The target was a molybdenum cofactor synthesis domain-containing protein from Hyphomicrobiales, possibly a single domain of the full protein. The site comprised a β-strand and the loops and helices around it.

Target sequence: MTERPTTAAVILIGDEVLSGHTKDQNLGVIADMLTEVGVHLREVRIVPDECSEIVDAVNALRTRYTYVLTTGGIGPTHDDVTADSIASAFGVGIDVDPRARAMLLERLEPGKLNAARLRMARIPFGADLIVSPMAKAPGFRMKNVFVMAGVPAIMMAMLEEVRPLLGKRRATGA

Starting minibinder, 65 residues: MPRLTIIDRDELVEELRRLPRDERLTFRIGGREFEAEYERTDKGTLILRAIGDDVELRAEDRDAR

Predicted structure:
Amino acid sequence: MTERPTTAAVILIGDEVLSGHTKDQNLGVIADMLTEVGVHLREVRIVPDECSEIVDAVNALRTRYTYVLTTGGIGPTHDDVTADSIASAFGVGIDVDPRARAMLLERLEPGKLNAARLRMARIPFGADLIVSPMAKAPGFRMKNVFVMAGVPAIMMAMLEEVRPLLGKRRATGA
Amino acid sequence: MPRLTIIDRDELVEELRRLPRDERLTFRIGGREFEAEYERTDKGTLILRAIGDDVELRAEDRDAR
């Protein structure tokens, strides 16, 4: 019988958010959704786009809370290091995922897939994809860590795909 | 000690950067207020960790204002 609350932490990833240059538009939306599904938000971290900082945050939080939700760092640039950081945090490999690549090919105009965009298809081994009709590239889930884009409209669409995976009422019997 | 409330979710990071380290604060994120400890690491990570009883989850239902 468990009576402990379902808890979560949120990691906002990005030098622009951390510096204040870009105002964050994601945290409040996530917090509202967590409240709606009965998940208690217990910790927020704002971390730079640095692998060591992301790894440290993910490992500290994923063992402490029921869920961890991250935003940012999954775009096509070299500064987008979140996917590699998640793979490192879990000690697994990462490569271009055939499912993610197929998604990019389907949604990009012909001839527009390049090496930079292919970076968005690099997914840690063992992850499930978070697929939204609003996005050309997926987010992903590794165990209790849900990784989403940082662009608000895309993040919100991915969050709707995450919502049914969180906050389920649990029968306290068997 | 005075408690700080961050009312605008778009201003959260800017407000945190102005605060002294190691301060106990009241925050508003989404439709909820909660008390939290604030920490800023040497590498610049900002940490906001909720304080309090798990049964003290506050539904936003104060008075009408």

In the starting model, binder strand 4 paired with target residues R42, V44 and I46 through backbone hydrogen bonds. Binder helix 1 lay against the target loop bearing V17, L18 and K23, while binder residues 29 to 32 met the target helix carrying L27, A31, D32 and T35. All structures and binding outcomes were computed; none was measured. Each candidate was made by editing the best binder so far, called the parent, and was compared with it.

## Candidate 1

With R to M at position 49, the candidate ranked far lower than the starting design. The arginine, in strand 4, had formed a salt bridge with target E43, despite lying near the positively charged target residues R45 and R64. The methionine variant could not be placed reliably on the target, suggesting that the salt bridge was worth more than any relief from repulsion.

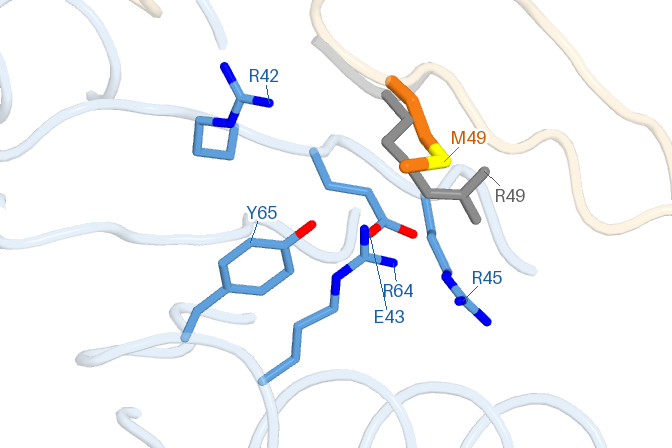
R to M at position 49, with the old side chain in gray, the new one in orange and target residues, including E43, R45 and R64, in blue. Throughout, dashed lines are the polar contacts of just the one model drawn; the text goes by what most predictions agree on, which may be fewer bonds.

## Candidate 2

The edit L to P at position 46 gave a large predicted loss. Leucine had contacted target L18 and I46 and formed a backbone hydrogen bond with the latter, whereas proline left the binding mode uncertain. Proline lacks an amide hydrogen and restricts the backbone, so it probably disrupted strand pairing.

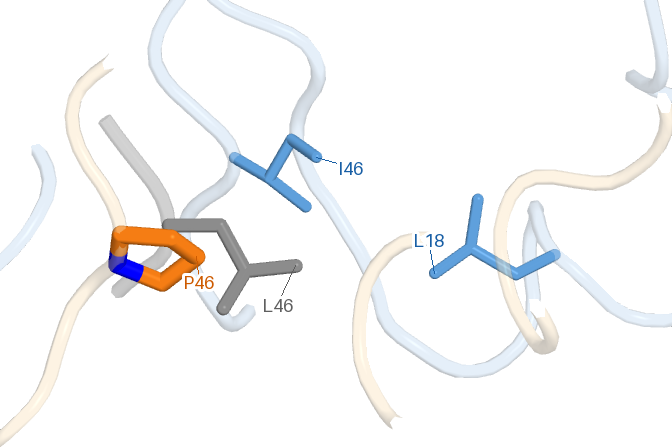
L to P at position 46, beside target L18 and I46.

## Candidate 3

After R to D at position 49, predicted affinity decreased sharply. No dependable model of the complex emerged. In the parent's arrangement, aspartate would face target E43, plausibly replacing a salt bridge with repulsion between two acidic side chains.

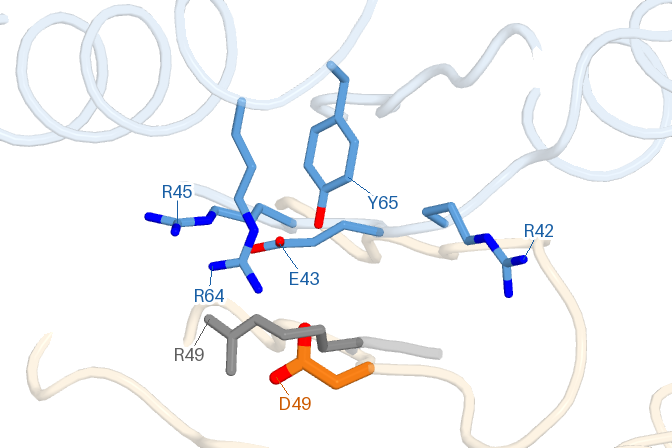
R to D at position 49, overlaid on the parent's pose near target E43, R45 and R64.

## Candidate 4

The candidate carrying I to L at position 47 came out far behind in the prediction. Isoleucine had rested against target E43 and R45, but its isomer yielded no trustworthy placement. Since size and hydrophobicity were conserved, the likely difference was β-branching, which favors strand geometry and may have fitted these side chains better.

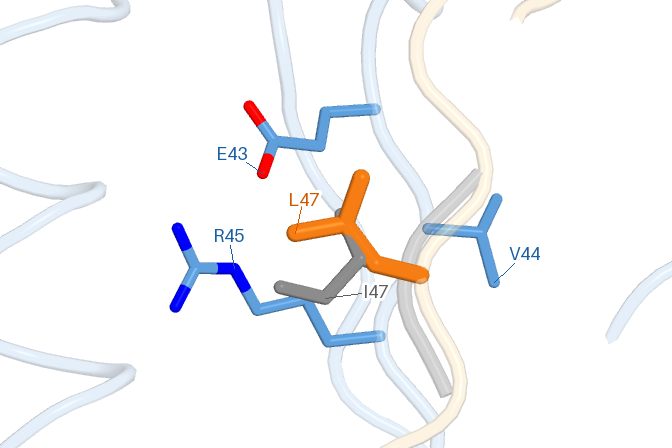
I to L at position 47, with target E43, V44 and R45.

## Candidate 5

Two edits, K to S at position 43 and T to F at position 45, made a candidate that was far inferior by the score. Binder K43, in a loop, had touched target E53, while T45 in strand 4 had hydrogen-bonded to E53 and contacted target V47. The new complex was too uncertain to interpret. Removing a positive charge and a hydrogen-bonding hydroxyl near the glutamate may have been costly, but the edits were not separated.

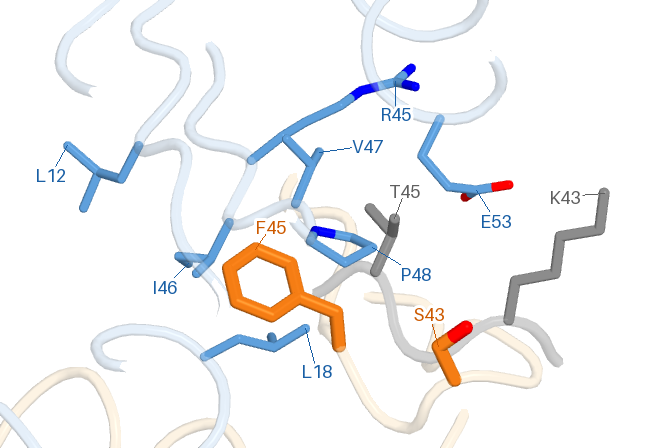
K to S at position 43 and T to F at position 45, overlaid on the parent's pose near target V47, P48 and E53.

## Candidate 6

Combining R to Y at position 17 with G to N at position 30 produced a predicted loss. In helix 1, tyrosine hydrogen-bonded to the backbone of target L18, which arginine had only grazed. Loop residue 30 went from faint contact with target G28 and D32 to faint contact with D32 alone. Binder G31 and R32 lost their contacts with target D32 and T35, respectively, which may have outweighed the new bond.

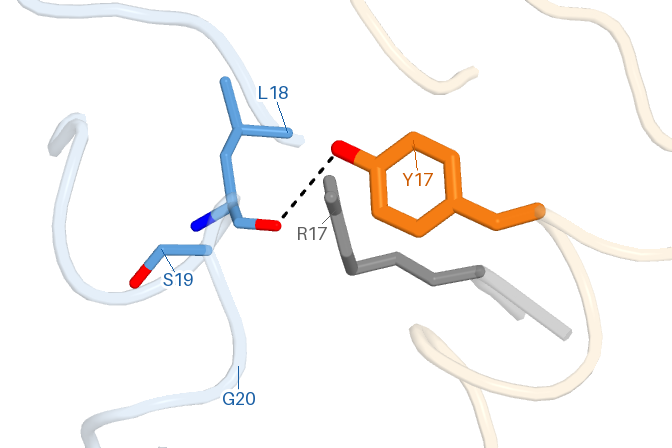
R to Y at position 17, beside target L18, S19 and G20.

## Candidate 7

Changing L to S at position 48 greatly decreased predicted affinity. Leucine had paired with target V44 through its backbone, and the serine variant had no well-defined position on the target. Serine could in principle make the same bond, so a hydrophobic side chain may have been needed to hold strand 4 in shape.

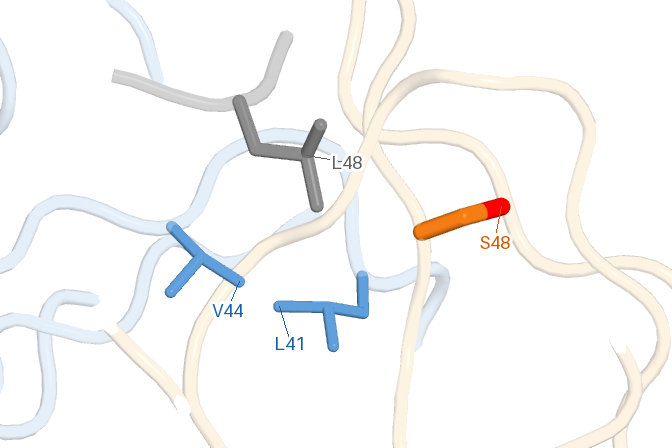
L to S at position 48, superimposed on the parent's pose with target L41 and V44.

## Candidate 8

With D to E at position 10 and L to V at position 48, the candidate ranked about level with the parent, which was retained. Valine kept the backbone bond to target V44, consistent with a hydrophobic requirement, while glutamate in helix 1 touched target K23 more lightly than aspartate had. New hydrogen bonds from binder R17 and L57 to target S19 and L41 may have offset lost contacts with target L27, D32 and T35.

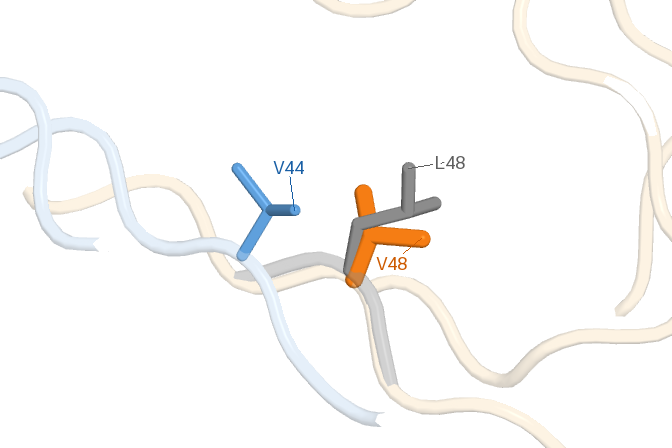
L to V at position 48, opposite target V44.

## Candidate 9

A large predicted loss followed T to I at position 45 together with L to R at position 46. The binder could not be positioned with confidence. Isoleucine lacked the hydroxyl for bonding to target E53, and arginine introduced a charge where leucine had met the hydrophobic target residues L18 and I46. Either edit could have been responsible.

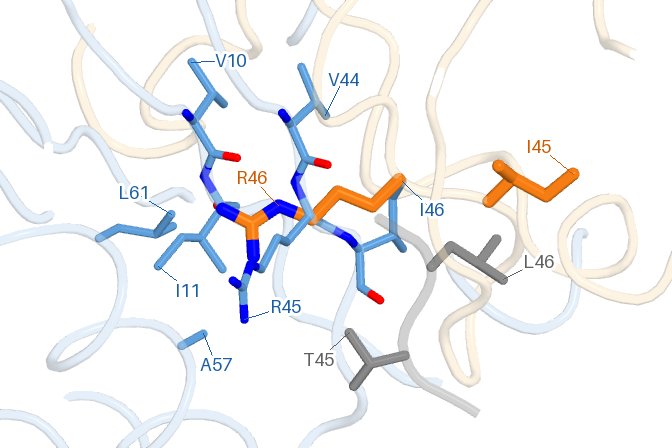
T to I at position 45 and L to R at position 46, overlaid on the parent's pose near target V44, R45 and I46.

## Candidate 10

The candidate with L to Q at position 46 ranked higher and became the parent. Like leucine, glutamine lay against target L18 and I46 and kept the backbone bond to I46, so local contacts did not explain the gain. Changes elsewhere may have contributed: binder V13 reached target I46, and binder R17 and G30 formed hydrogen bonds to target S19 and T35, although the bond from binder G31 to target D32 disappeared.

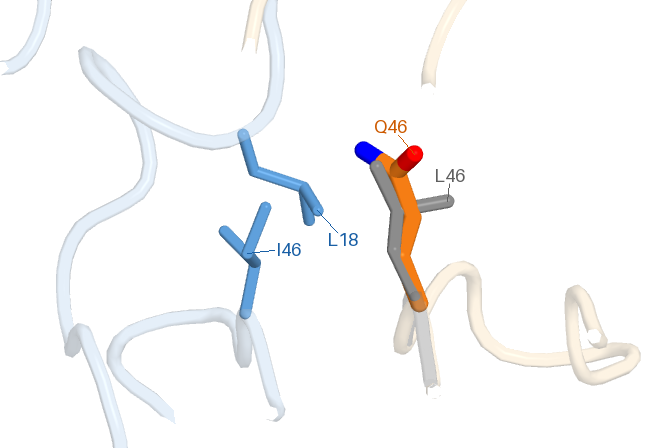
L to Q at position 46, beside target L18 and I46.

## Candidate 11

Introducing G to R at position 30 left the candidate far behind its new parent in the prediction. The glycine backbone had hydrogen-bonded to target T35, whereas arginine found no consistent partner. Binder I29, R32 and D54 also lost contacts with target L27, T35 and H40, respectively. The loop may have depended on glycine's small size or backbone freedom.

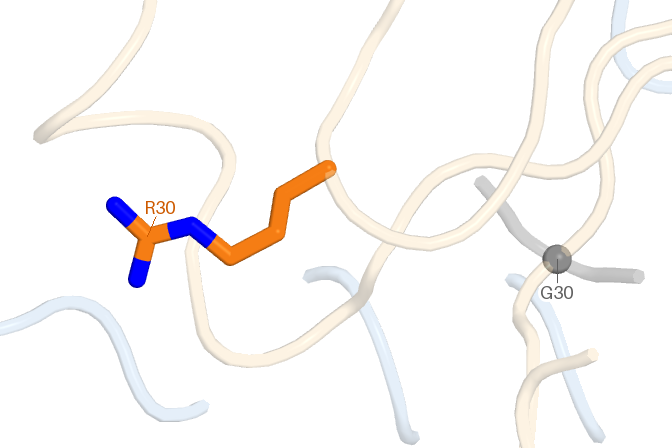
G to R at position 30, with the parent overlaid on the new pose and no target residue near enough to be drawn.

## Candidate 12

Pairing G to R at position 30 with K to G at position 43 was far inferior by the score. The binder moved, and this time R30 contacted target G28 and formed a salt bridge with target D32. Glycine at 43, however, only skimmed target P48 and E53, where lysine had leaned on E53, and binder Q46 lost its packing against target I46. The added salt bridge apparently could not compensate.

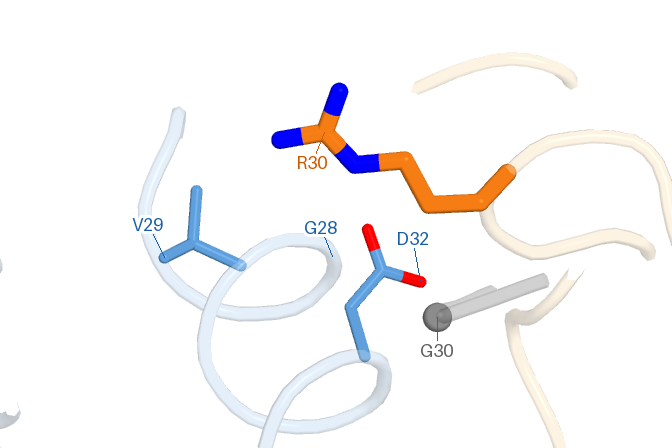
G to R at position 30 near target G28, V29 and D32, with the parent overlaid on the new pose.

## Candidate 13

Predicted affinity was essentially unchanged by R to S at position 9, and the edit was not carried forward. The helix 1 arginine had formed a salt bridge with target D32, while serine made no persistent contact. That bridge seemed to contribute little in this pose.

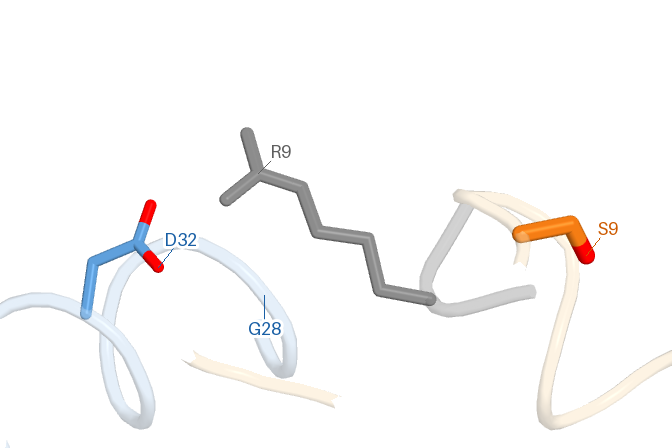
R to S at position 9, with target G28 and D32.

## Candidate 14

The edit A to Q at position 50 ranked lower. Glutamine preserved both the backbone bond and the packing that alanine had made with target R42. Farther away, binder R17, I29 and R32 lost contacts with target S19, L27 and T35, suggesting that the longer side chain disturbed how the binder was seated.

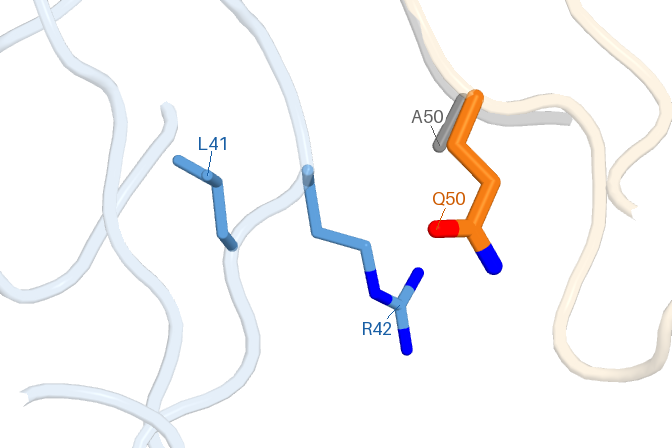
A to Q at position 50, beside target L41 and R42.

## Candidate 15

Together, E to H at position 14 and R to I at position 49 caused a large predicted loss. The complex could not be modelled reliably. Glutamate in helix 1 had made only marginal contact with target K23, whereas arginine had supplied the salt bridge to target E43. Candidates 1 and 3 made position 49 the likelier cause, though histidine was not tested alone.

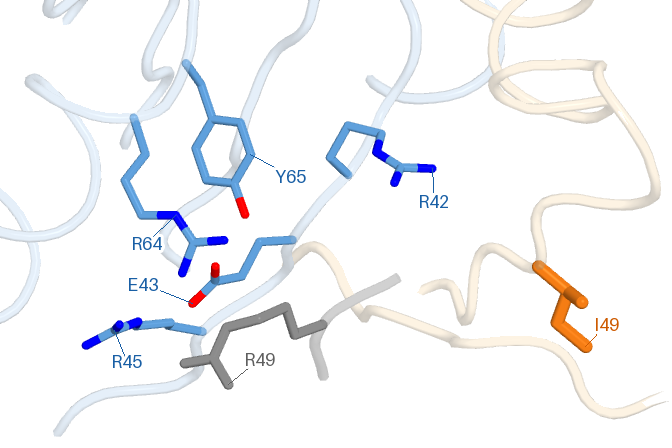
R to I at position 49, superimposed on the parent's pose near target E43, R45 and R64.

## Candidate 16

With K to H at position 43, predicted affinity decreased steeply. Histidine still lay against target E53 but, being mostly neutral, probably attracted it less than lysine had. Binder I29 and G30 also lost contacts with the target helix at L27, A31 and T35, and new packing against target H40 and L41 did not appear to make up for this.

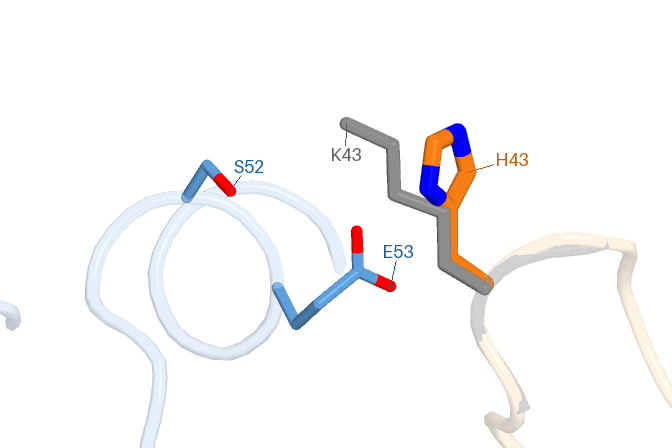
K to H at position 43, next to target S52 and E53.

## Candidate 17

The candidate bearing E to R at position 14 came out ahead in the prediction and became the parent. Glutamate had only brushed target K23, and arginine had no regular target partner, so the benefit was probably indirect. The binder settled differently, with its R9 now lying against target D24 and hydrogen-bonding to the backbones of target G14 and D24. Binder L12 and R17 gave up contacts with target L27 and S19.

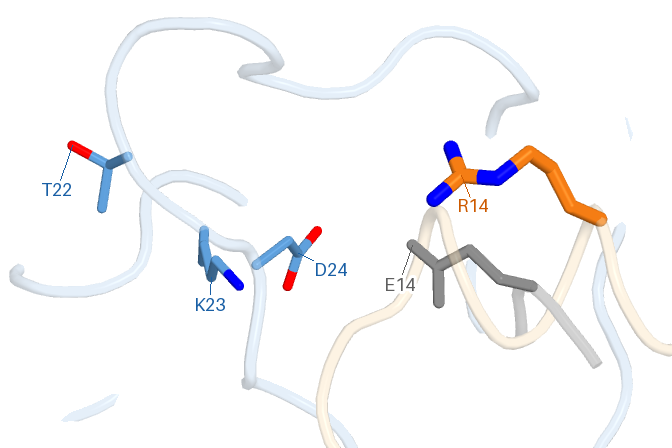
E to R at position 14, with target T22, K23 and D24.

## Candidate 18

The combination of A to V at position 50 and D to E at position 53 gave a predicted gain, and both edits were kept. Valine, a good strand former, retained alanine's backbone bond and packing with target R42. Aspartate had scarcely reached R42, whereas the longer glutamate hydrogen-bonded to target H40, as binder D54 had previously done. Packing was added against target V17, D24 and V44, while binder G30 and G52 lost hydrogen bonds to the target. Neither edit could be credited alone.

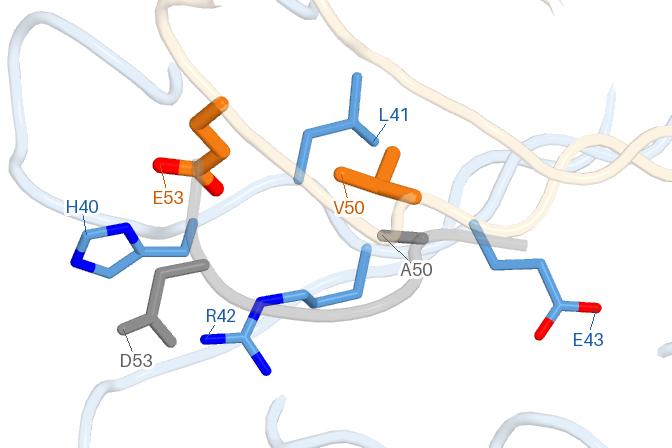
A to V at position 50 and D to E at position 53, along target H40, L41, R42 and E43.

## Candidate 19

After R to Q at position 9, the candidate ranked far lower. In this parent, arginine had contacted target L12, hydrogen-bonded to the backbones of target G14 and E16, and formed a salt bridge with target D24. Glutamine made only glancing contact with target D24 and G28, and the binder was displaced. The contrast with candidate 13 suggested that arginine's reach, charge and multiple hydrogen-bond donors mattered once it had engaged this loop.

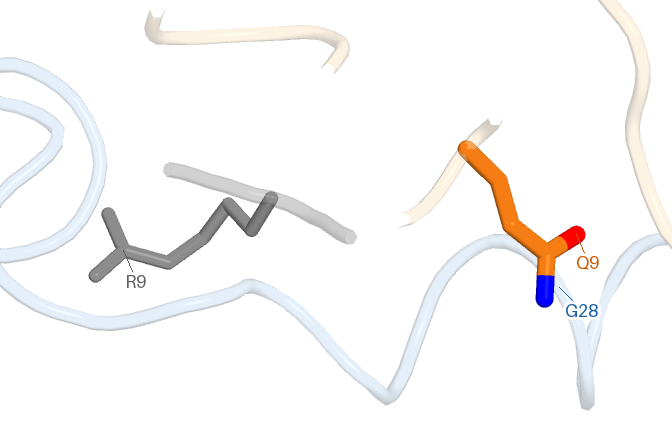
R to Q at position 9 near target G28, with the parent overlaid on the new pose.

## Final design and interface preferences

Candidate 18 was the best overall, far superior to the starting design by the score and with a confidently predicted interface. It carried E to R at position 14, L to Q at position 46, A to V at position 50 and D to E at position 53.

Final sequence: MPRLTIIDRDELVRELRRLPRDERLTFRIGGREFEAEYERTDKGTQILRVIGEDVELRAEDRDAR

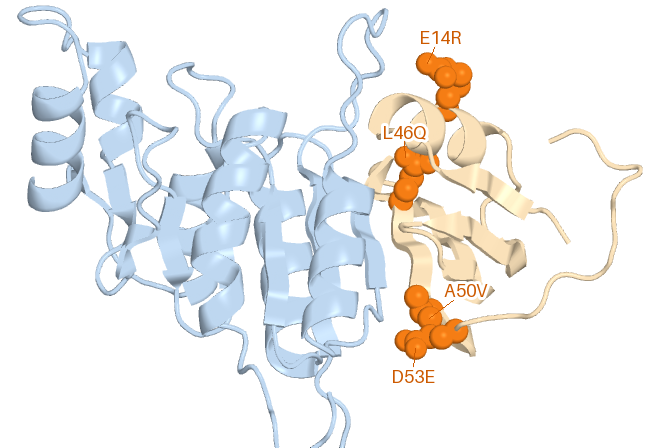
The final complex, with the target in pale blue, the binder in pale orange and side chains that differ from the start as orange spheres.

The predictions favored a binder whose positions 46, 48 and 50 paired through the backbone with target I46, V44 and R42. Along that strand, they preferred glutamine over leucine at 46, isoleucine at 47, a hydrophobic leucine or valine at 48, arginine at 49 facing target E43, and a compact residue at 50. Valine at 50 was supported only jointly with glutamate at 53, which reached target H40. Near target E53, lysine was favored at binder position 43, along with a hydrogen-bonding threonine at 45, although the latter was never edited alone.

Away from the strand, the predictions favored glycine at binder position 30, next to the contact between I29 and the target helix. They also favored arginines at 14 and 9, the first apparently helping the second to engage the target loop around G14, E16 and D24. Changes to avoid, by the same predictions, were proline at 46, leucine at 47, serine at 48, glutamine at 50, added bulk at 30, and loss of positive charge at 43, at 49 or, once it had engaged the loop, at 9.